Student: The target is GTP cyclohydrolase from Lactobacillaceae.

Target sequence: MFENNRNRFATYGVIAQIPGELIDQVWSIIDNNLQGIFPLGQTLAFQLTNHNGTISYDYIQDNDVVASFDTDFPSDPGYPDLLLAYDDGENQTILLPDEANNN

Starting minibinder sequence: SNSEEEAKAVIAELREKVKGKSADEAADIFFDGMIENYELFAPVRQYIIVDVTGKSPREDLEASLKQLKKQAKKEPDNEIIAALIKLIESILN

Co-folded model of the target and the binder:
């Protein structure tokens, strides 16, 4: 799951709320810090937290923070609290929790 | 829902706005329309996607079209999905 294969997207809802640099950081964490270290299922959860004025990503598994990754990007109260990454076997998409659909 | 008629009206408005535009310009108009009507298109938001690798707006529409067509097979009676497909195809052709 989540192998880097050029089928990476975000919903327009994510693009509207989060700068592209923070979206890029999610993919960087998956590729460089999670892949080959943790078993990656179909859905990954990343909590956004304010760590001394900048965003940190908490990788969540079974409601536990498994790893945390600091960024240099400023926090903003308009950012969502949680992002999901979903791999449907063809496309890998960053989306908001309220956009997730189990159809 | 009663918002289905409103969504169709927005799609028709976007169809008029994109007439005579290049595919990239029309794609920008389309995505701006989706953002401006974010709550109205909630049932289909997950199928309207943007390539985060720095591709063109046209390529974002192509990716979204593929997702919408896949979902249309599961929801053949969804008139909003059908209308979005028709609009995007008119932009890309």
């Amino acid at each position: 799951m989540f192998e880097n294969n050029r089928n990476r997207f975000a919903t327009y809802g994510v693009i509207a709320q989060i700068p592209g640099e923070l979206i890029d950081q999610v993919w960087s964490i998956i590729d460089n810090n999670l892949q080959g270290i943790f078993p990656l299922g179909q859905t990954l959860a990343f909590q956004l937290t304010n760590h001394n004025g900048t965003i940190s990503y908490d990788y969540i598994q079974d409601n536990d923070v498994v790893a945390s990754f600091d960024t240099d990007f400023p926090s903003d109260p308009g950012y969502p609290d949680l992002l999901l990454a979903y791999d449907d076997g063809e496309n890998q998409t960053i989306l908001l929790p309220d956009e997730a659909n189990n159809n | 829902s009663n918002s289905e008629e409103e969504a169709k009206a927005v799609i028709a408005e976007l169809r008029e706005k994109v007439k005579g535009k290049s595919a990239d310009e029309a794609a920008d108009i389309f995505f701006d329309g989706m953002i401006e009507n974010y709550e109205l298109f909630a049932p289909v938001r997950q199928y309207i996607i943007v390539d985060v690798t720095g591709k063109s707006p046209r390529e974002d529409l192509e990716a979204s079209l593929k997702q919408l067509k896949k979902q249309a097979k599961k929801e053949p009676d969804n008139e909003i999905i059908a209308a979005l497909i028709k609009l995007i195809e008119s932009i890309l052709n």

All structures and binding changes here are computational predictions, not experimental observations.

What happens with I49→A/V52→N in the binder?

Tutor: The pair is predicted to be very harmful. In the starting binder, I49 on the strand lies against target F9, and V52 in the following loop meets target R8 and F9. With one shortened and the other made polar, the binder has no reliable placement. Lost hydrophobic contact is a likely cause, though neither substitution can be singled out.

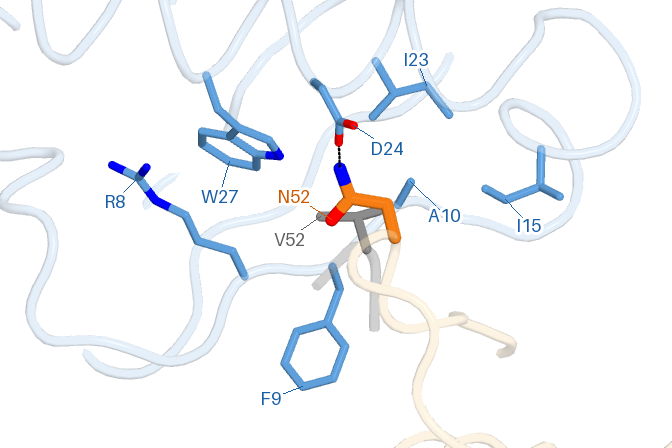
Binder V52→N is shown near target R8, F9 and W27, with the old side chain gray, the new one orange and target residues blue. The close-ups each come from a single predicted structure, whose polar contacts are dashed; only those that persist from model to model count as bonds in the text.

Student: What about F41→L?

Tutor: It is predicted to be harmful relative to the start. Binder F41, in the second helix, only grazes target Y12, yet leucine leaves the binding arrangement uncertain. So faint a contact does not explain the result.

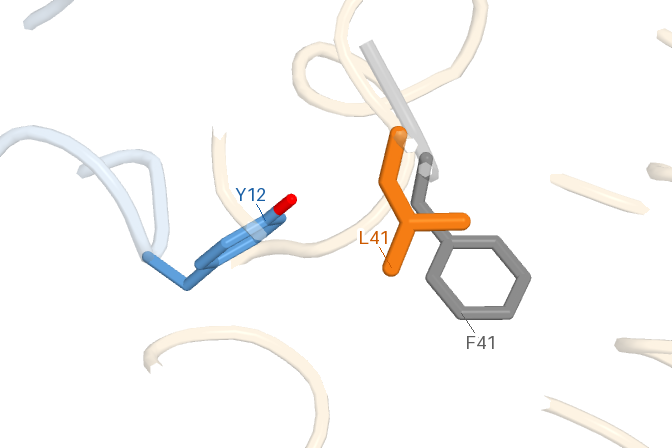
Binder F41→L is shown beside target Y12.

Student: How does I49→Y/D51→E fare?

Tutor: This design is predicted to be severely damaging to binding. Both original strand residues rest against target F9, and no dependable complex emerges once they are replaced. A bulky ring and a longer acid may fit poorly around that phenylalanine, but their effects cannot be separated.

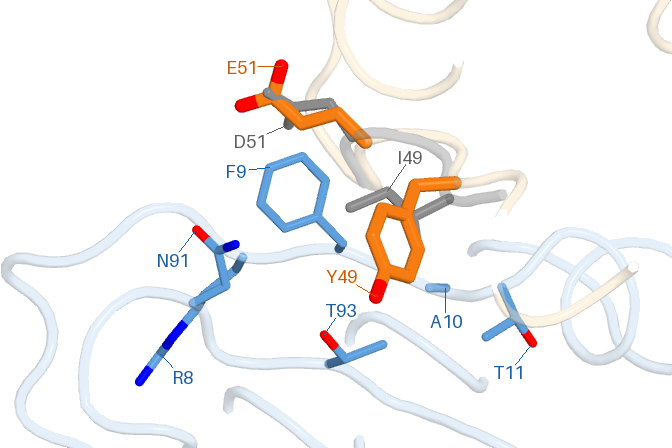
Binder I49→Y/D51→E appears with target R8, F9, A10 and T11.

Student: And D51→P/Q67→R?

Tutor: Together they are predicted to be damaging, so the start remains the running best. Binder D51 touches target F9, while Q67 in the third helix hydrogen-bonds to target N91. The new contacts are uncertain. Proline could distort the strand, or arginine could be too long to keep the hydrogen bond.

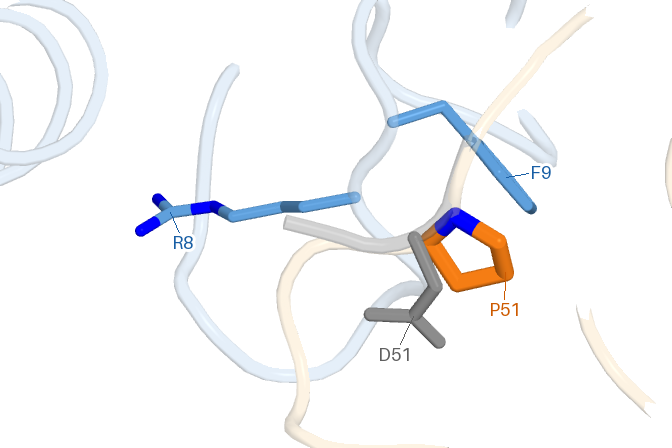
Binder D51→P appears beside target R8 and F9.

Student: What does R45→Q do?

Tutor: It is predicted to be helpful, and this design becomes the running best. In the loop before the binder's strand, R45 contacts target Y12 and E99 and forms salt bridges with target D98 and E99. Glutamine keeps the packing and gives up the salt bridges. Exposed charge pairs often yield little once the costs of shedding water and ordering a long side chain are paid, which may be the case here.

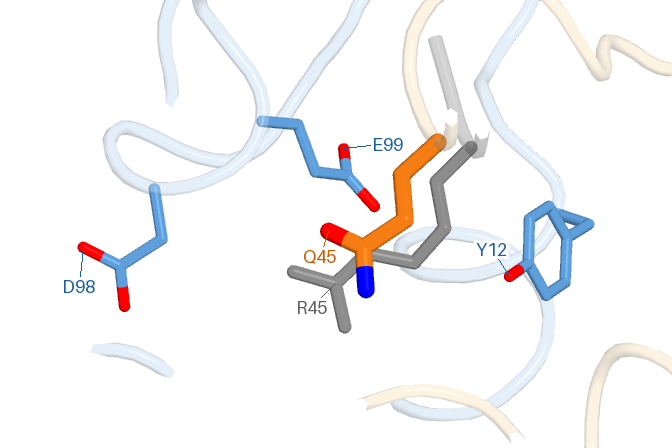
Binder R45→Q is drawn with target Y12, D98 and E99.

Student: With Q45 carried forward, what comes of D51→V/E75→Q?

Tutor: The combination is predicted to be very harmful. Beforehand, binder D51 meets target F9, and binder loop residue E75 hydrogen-bonds to target N103. Afterwards the binder's position is unresolved. Valine generally suits strands, so its branched shape or the removal of negative charge at either site may matter more than backbone preference.

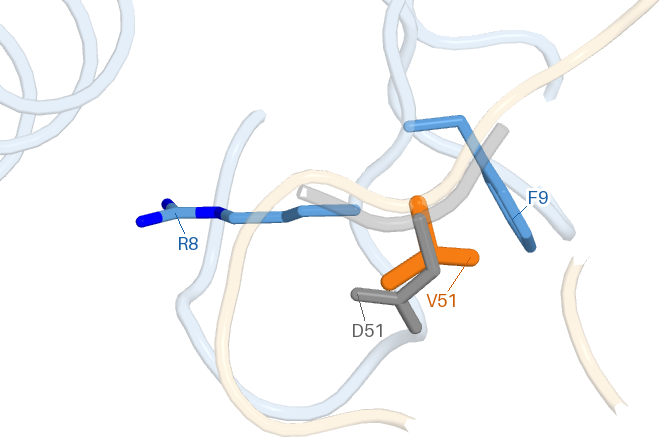
Binder D51→V is drawn with target R8 and F9.

Student: What about Q45→K?

Tutor: Lysine is predicted to be highly damaging. Binder Q45 lies against target Y12 and E99, whereas the lysine design finds no convincing fit. Both arginine and lysine fare worse than glutamine, suggesting that nearby target acids are not reason enough to put a positive charge here.

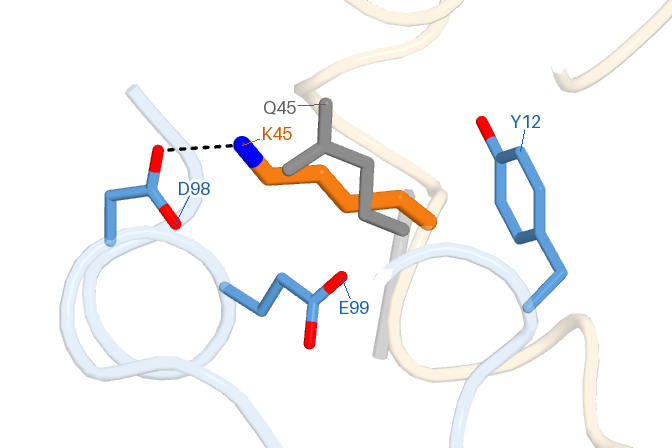
Binder Q45→K is shown among target Y12, D98 and E99.

Student: How does M34→R turn out?

Tutor: It is predicted to be strongly harmful. From the binder's second helix, M34 leans on target Y12, and with arginine the complex becomes uncertain. A flexible, nonpolar methionine can mold itself to a ring, while arginine probably brings charge into a partly buried patch.

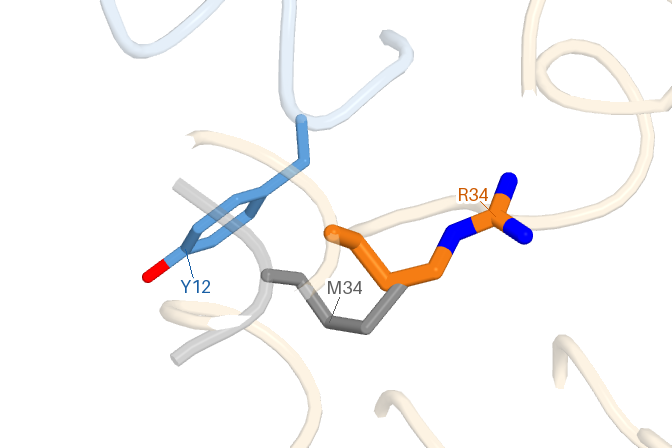
Binder M34→R appears next to target Y12.

Student: And Q46→N?

Tutor: This substitution is predicted to be very damaging. Binder loop residue Q46 rests on target E99 and hydrogen-bonds to its backbone. No trustworthy contacts can be assigned to asparagine. It has the same amide on a chain one carbon shorter, so reach is probably what matters.

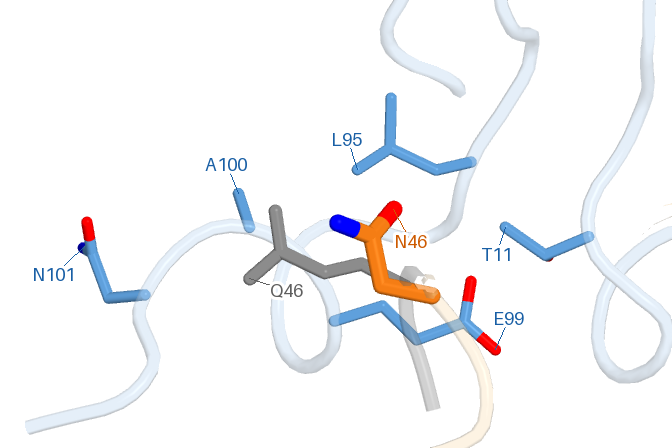
Binder Q46→N is shown near target E99, A100 and N101.

Student: What is the effect of P43→L?

Tutor: Leucine here is predicted to be severely harmful. Binder P43 sits in a loop and has no persistent contact with the target, yet replacing it leaves the docking in doubt. The contacts offer no explanation, although proline's rigidity might help position binder Q45 and Q46.

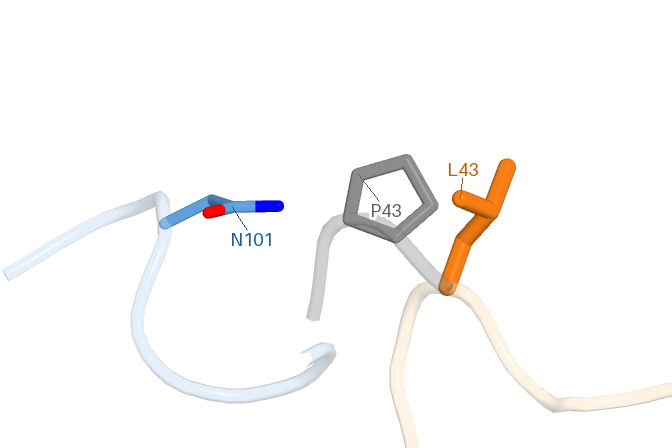
Binder P43→L is drawn with target N101.

Student: What about Y38→I?

Tutor: That is predicted to be highly damaging. Y38, in the binder's second helix, touches target Y12, G13 and E99 and hydrogen-bonds to E99. The isoleucine design cannot be placed reliably. Lacking both the long ring and the hydroxyl, it presumably cannot span those residues.

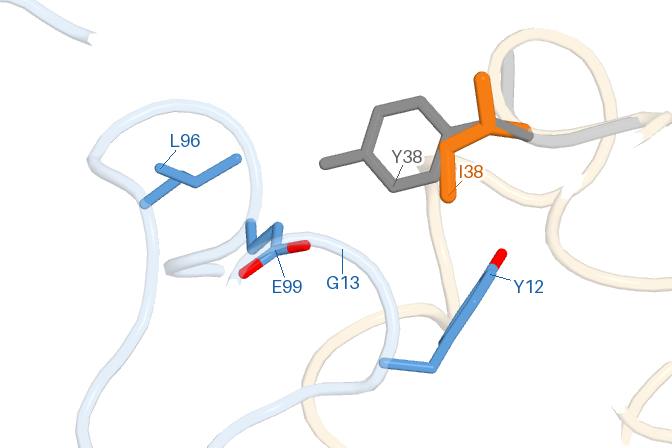
Binder Y38→I, laid onto the earlier design's pose, appears with target Y12, G13, L96 and E99.

Student: How about D51→Y/Q71→N?

Tutor: The pair is predicted to be very harmful. Binder D51 contacts target F9, and Q71 in the third helix just brushes target N103. The new design has no well-defined binding mode. Tyrosine may crowd the strand, but each D51 substitution so far comes with a second change, so the aspartate's own importance is unproven.

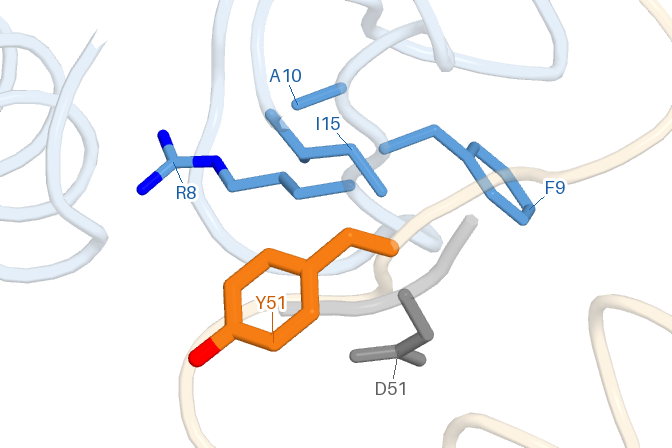
Binder D51→Y is shown with target R8, F9, A10 and I15.

Student: What happens with I48→S?

Tutor: Serine is predicted to be severely damaging. On the binder's strand, I48 makes a backbone-to-backbone hydrogen bond with target Y12 and also presses against that residue. Serine could in principle keep the bond, yet no clear complex results. Its small polar side chain probably gives too little support to the strand and the surrounding hydrophobic patch.

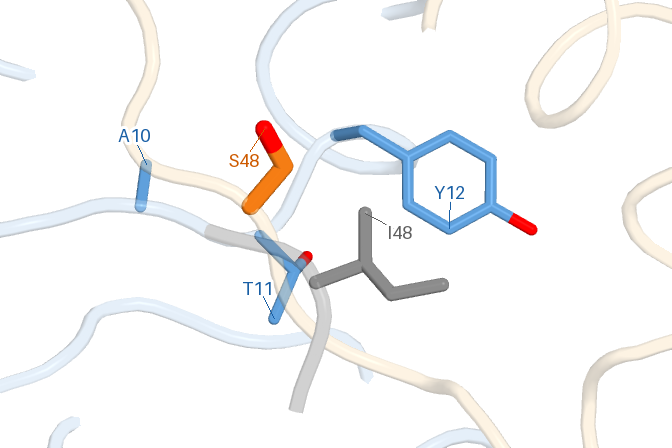
Binder I48→S, overlaid on the earlier design's pose, appears with target A10, T11 and Y12.

Student: And I48→F?

Tutor: Phenylalanine is predicted to be highly advantageous, and it joins Q45 in the running best. The backbone bond to target Y12 stays, though position 48 no longer packs against that tyrosine, and neither do binder M34, Y38 and Q45. Instead, binder F31 reaches target Y12, and binder V52 reaches target W27. The larger hydrophobic side chain seems to help by reseating the interface, since it gains no contact of its own.

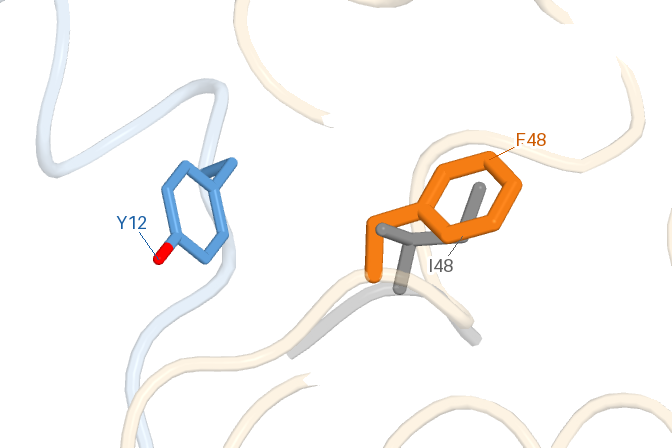
Binder I48→F is shown beside target Y12.

Student: On that background, what does V52→S do?

Tutor: It is predicted to be very harmful. Binder V52 pairs its backbone with target R8 and nestles against target R8, F9 and W27. Serine keeps the pairing and adds a hydrogen bond to the backbone of R8, but loses the packing. The polar bond apparently cannot make up for the nonpolar contact.

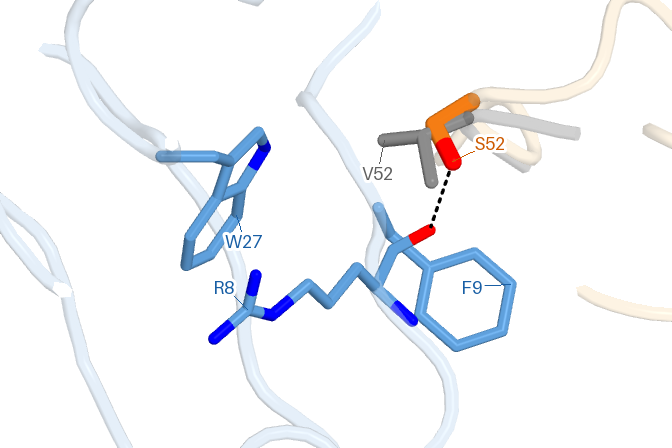
Binder V52→S is drawn with target R8, F9 and W27.

Student: What about F31→W/I35→A?

Tutor: These substitutions are predicted to be strongly damaging. In the binder's second helix, F31 contacts target Y12, and I35 contacts target Y12 and A16. With both replaced, the binder's placement is unreliable. Tryptophan might crowd the patch, alanine might leave a gap, or both.

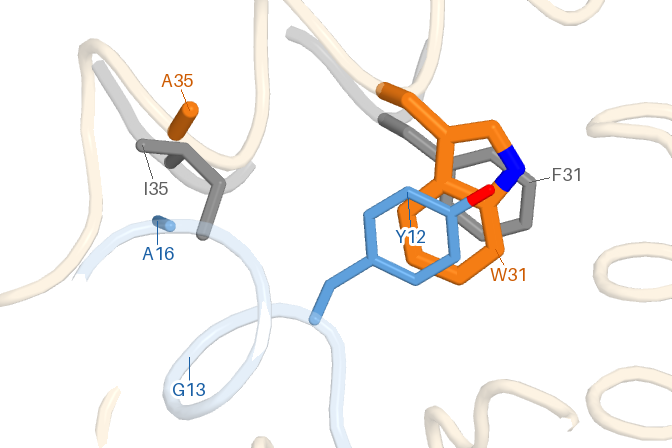
Binder F31→W/I35→A, laid onto the earlier design's pose, appears with target Y12, G13 and A16.

Student: How does V52→P fare?

Tutor: Proline is predicted to be highly harmful. Valine's backbone bond to target R8 and its packing with target R8, F9 and W27 give way to a glancing touch on R8. Binder I49 also loses contact with target T11. Proline has no backbone NH and restricts the chain's shape, which probably disturbs the end of the strand pairing.

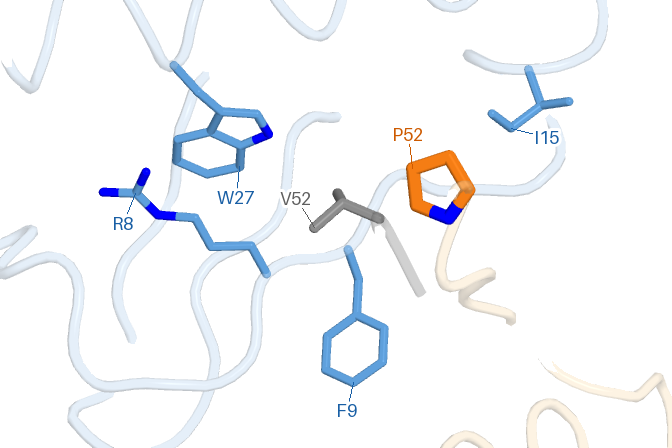
Binder V52→P is shown among target R8, F9, I15 and W27.

Student: And Q45→A?

Tutor: Alanine is predicted to be very damaging. In the running best, binder Q45 lies against target E99, and trimming it leaves no dependable arrangement. Simply lacking a positive charge therefore seems insufficient. Across the residues tried, this position appears to prefer a neutral, polar side chain with some reach.

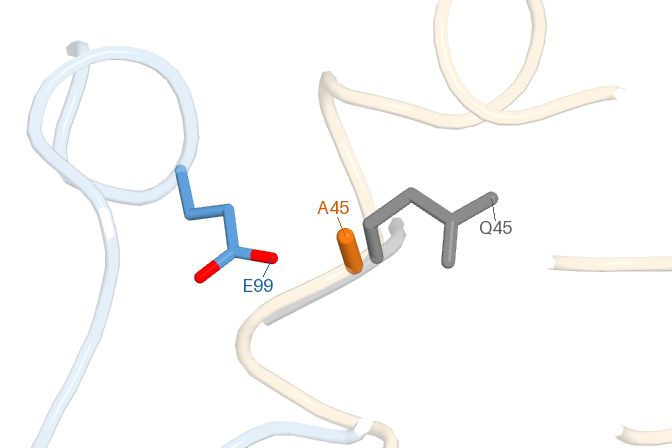
Binder Q45→A appears beside target E99.

Student: What comes of F31→L/V52→I?

Tutor: This pair is predicted to be advantageous, and both substitutions are kept. Binder L31 retains the contact with target Y12, while I52 retains the backbone bond to target R8 and the packing with R8, F9 and W27. Binder F30, M34 and F48 now gain contact with target Y12. Leucine may make room for those neighbors, and isoleucine may fill its site better, but neither can be credited alone.

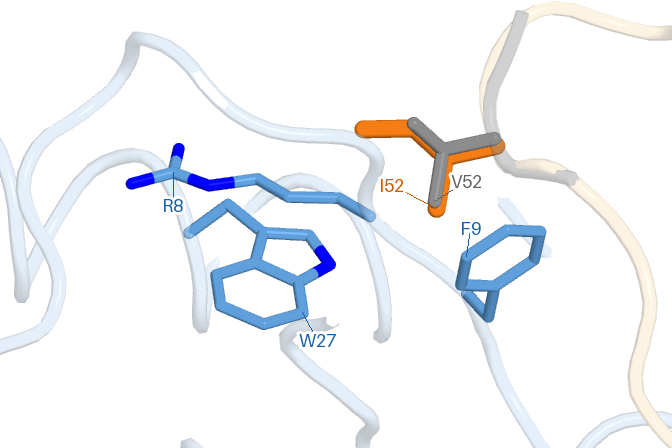
Binder V52→I is drawn with target R8, F9 and W27.

Student: Which design is best overall?

Tutor: The one carrying F31→L/R45→Q/I48→F/V52→I. Together these are predicted to be highly advantageous over the start, and the interface is modelled with confidence.

Final sequence: SNSEEEAKAVIAELREKVKGKSADEAADIFLDGMIENYELFAPVQQYFIVDITGKSPREDLEASLKQLKKQAKKEPDNEIIAALIKLIESILN

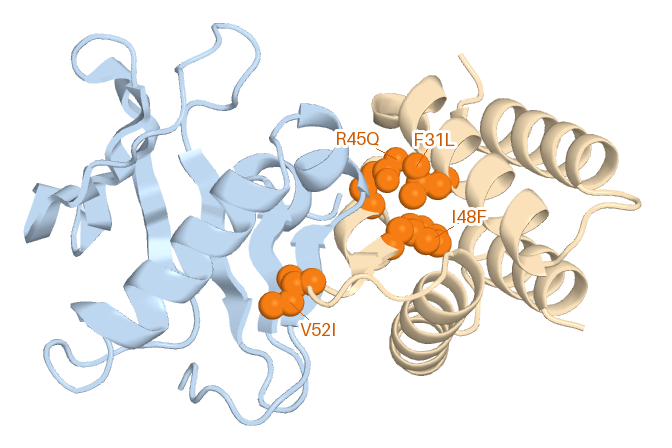
The whole final complex shows the target in pale blue and the binder in pale orange, with side chains that differ from the start as orange spheres.

Student: So what does this target want from a binder?

Tutor: The predictions favor backbone pairing along an exposed target strand, with binder positions 48, 50 and 52 hydrogen-bonding to target Y12, A10 and R8, and hydrophobic side chains around that pairing. Phenylalanine is preferred at 48, where it joins binder F30, L31, M34, I35 and V50 around target Y12. Position 52 does best with a branched, nonpolar side chain against target R8, F9 and W27, while binder I49, D51 and A63 also cover target F9.

At target E99, the predictions favor tyrosine at binder position 38 and glutamines at 45 and 46. Binder K66 and K70 form salt bridges with target E90, though no substitution tests their value.

They disfavor small polar residues at binder positions 48 and 52, proline at 52, positive charge at 34 or 45, and shortening the side chains that finally meet target E99. They also favor keeping binder F41 and P43, even though these have little direct contact with the target.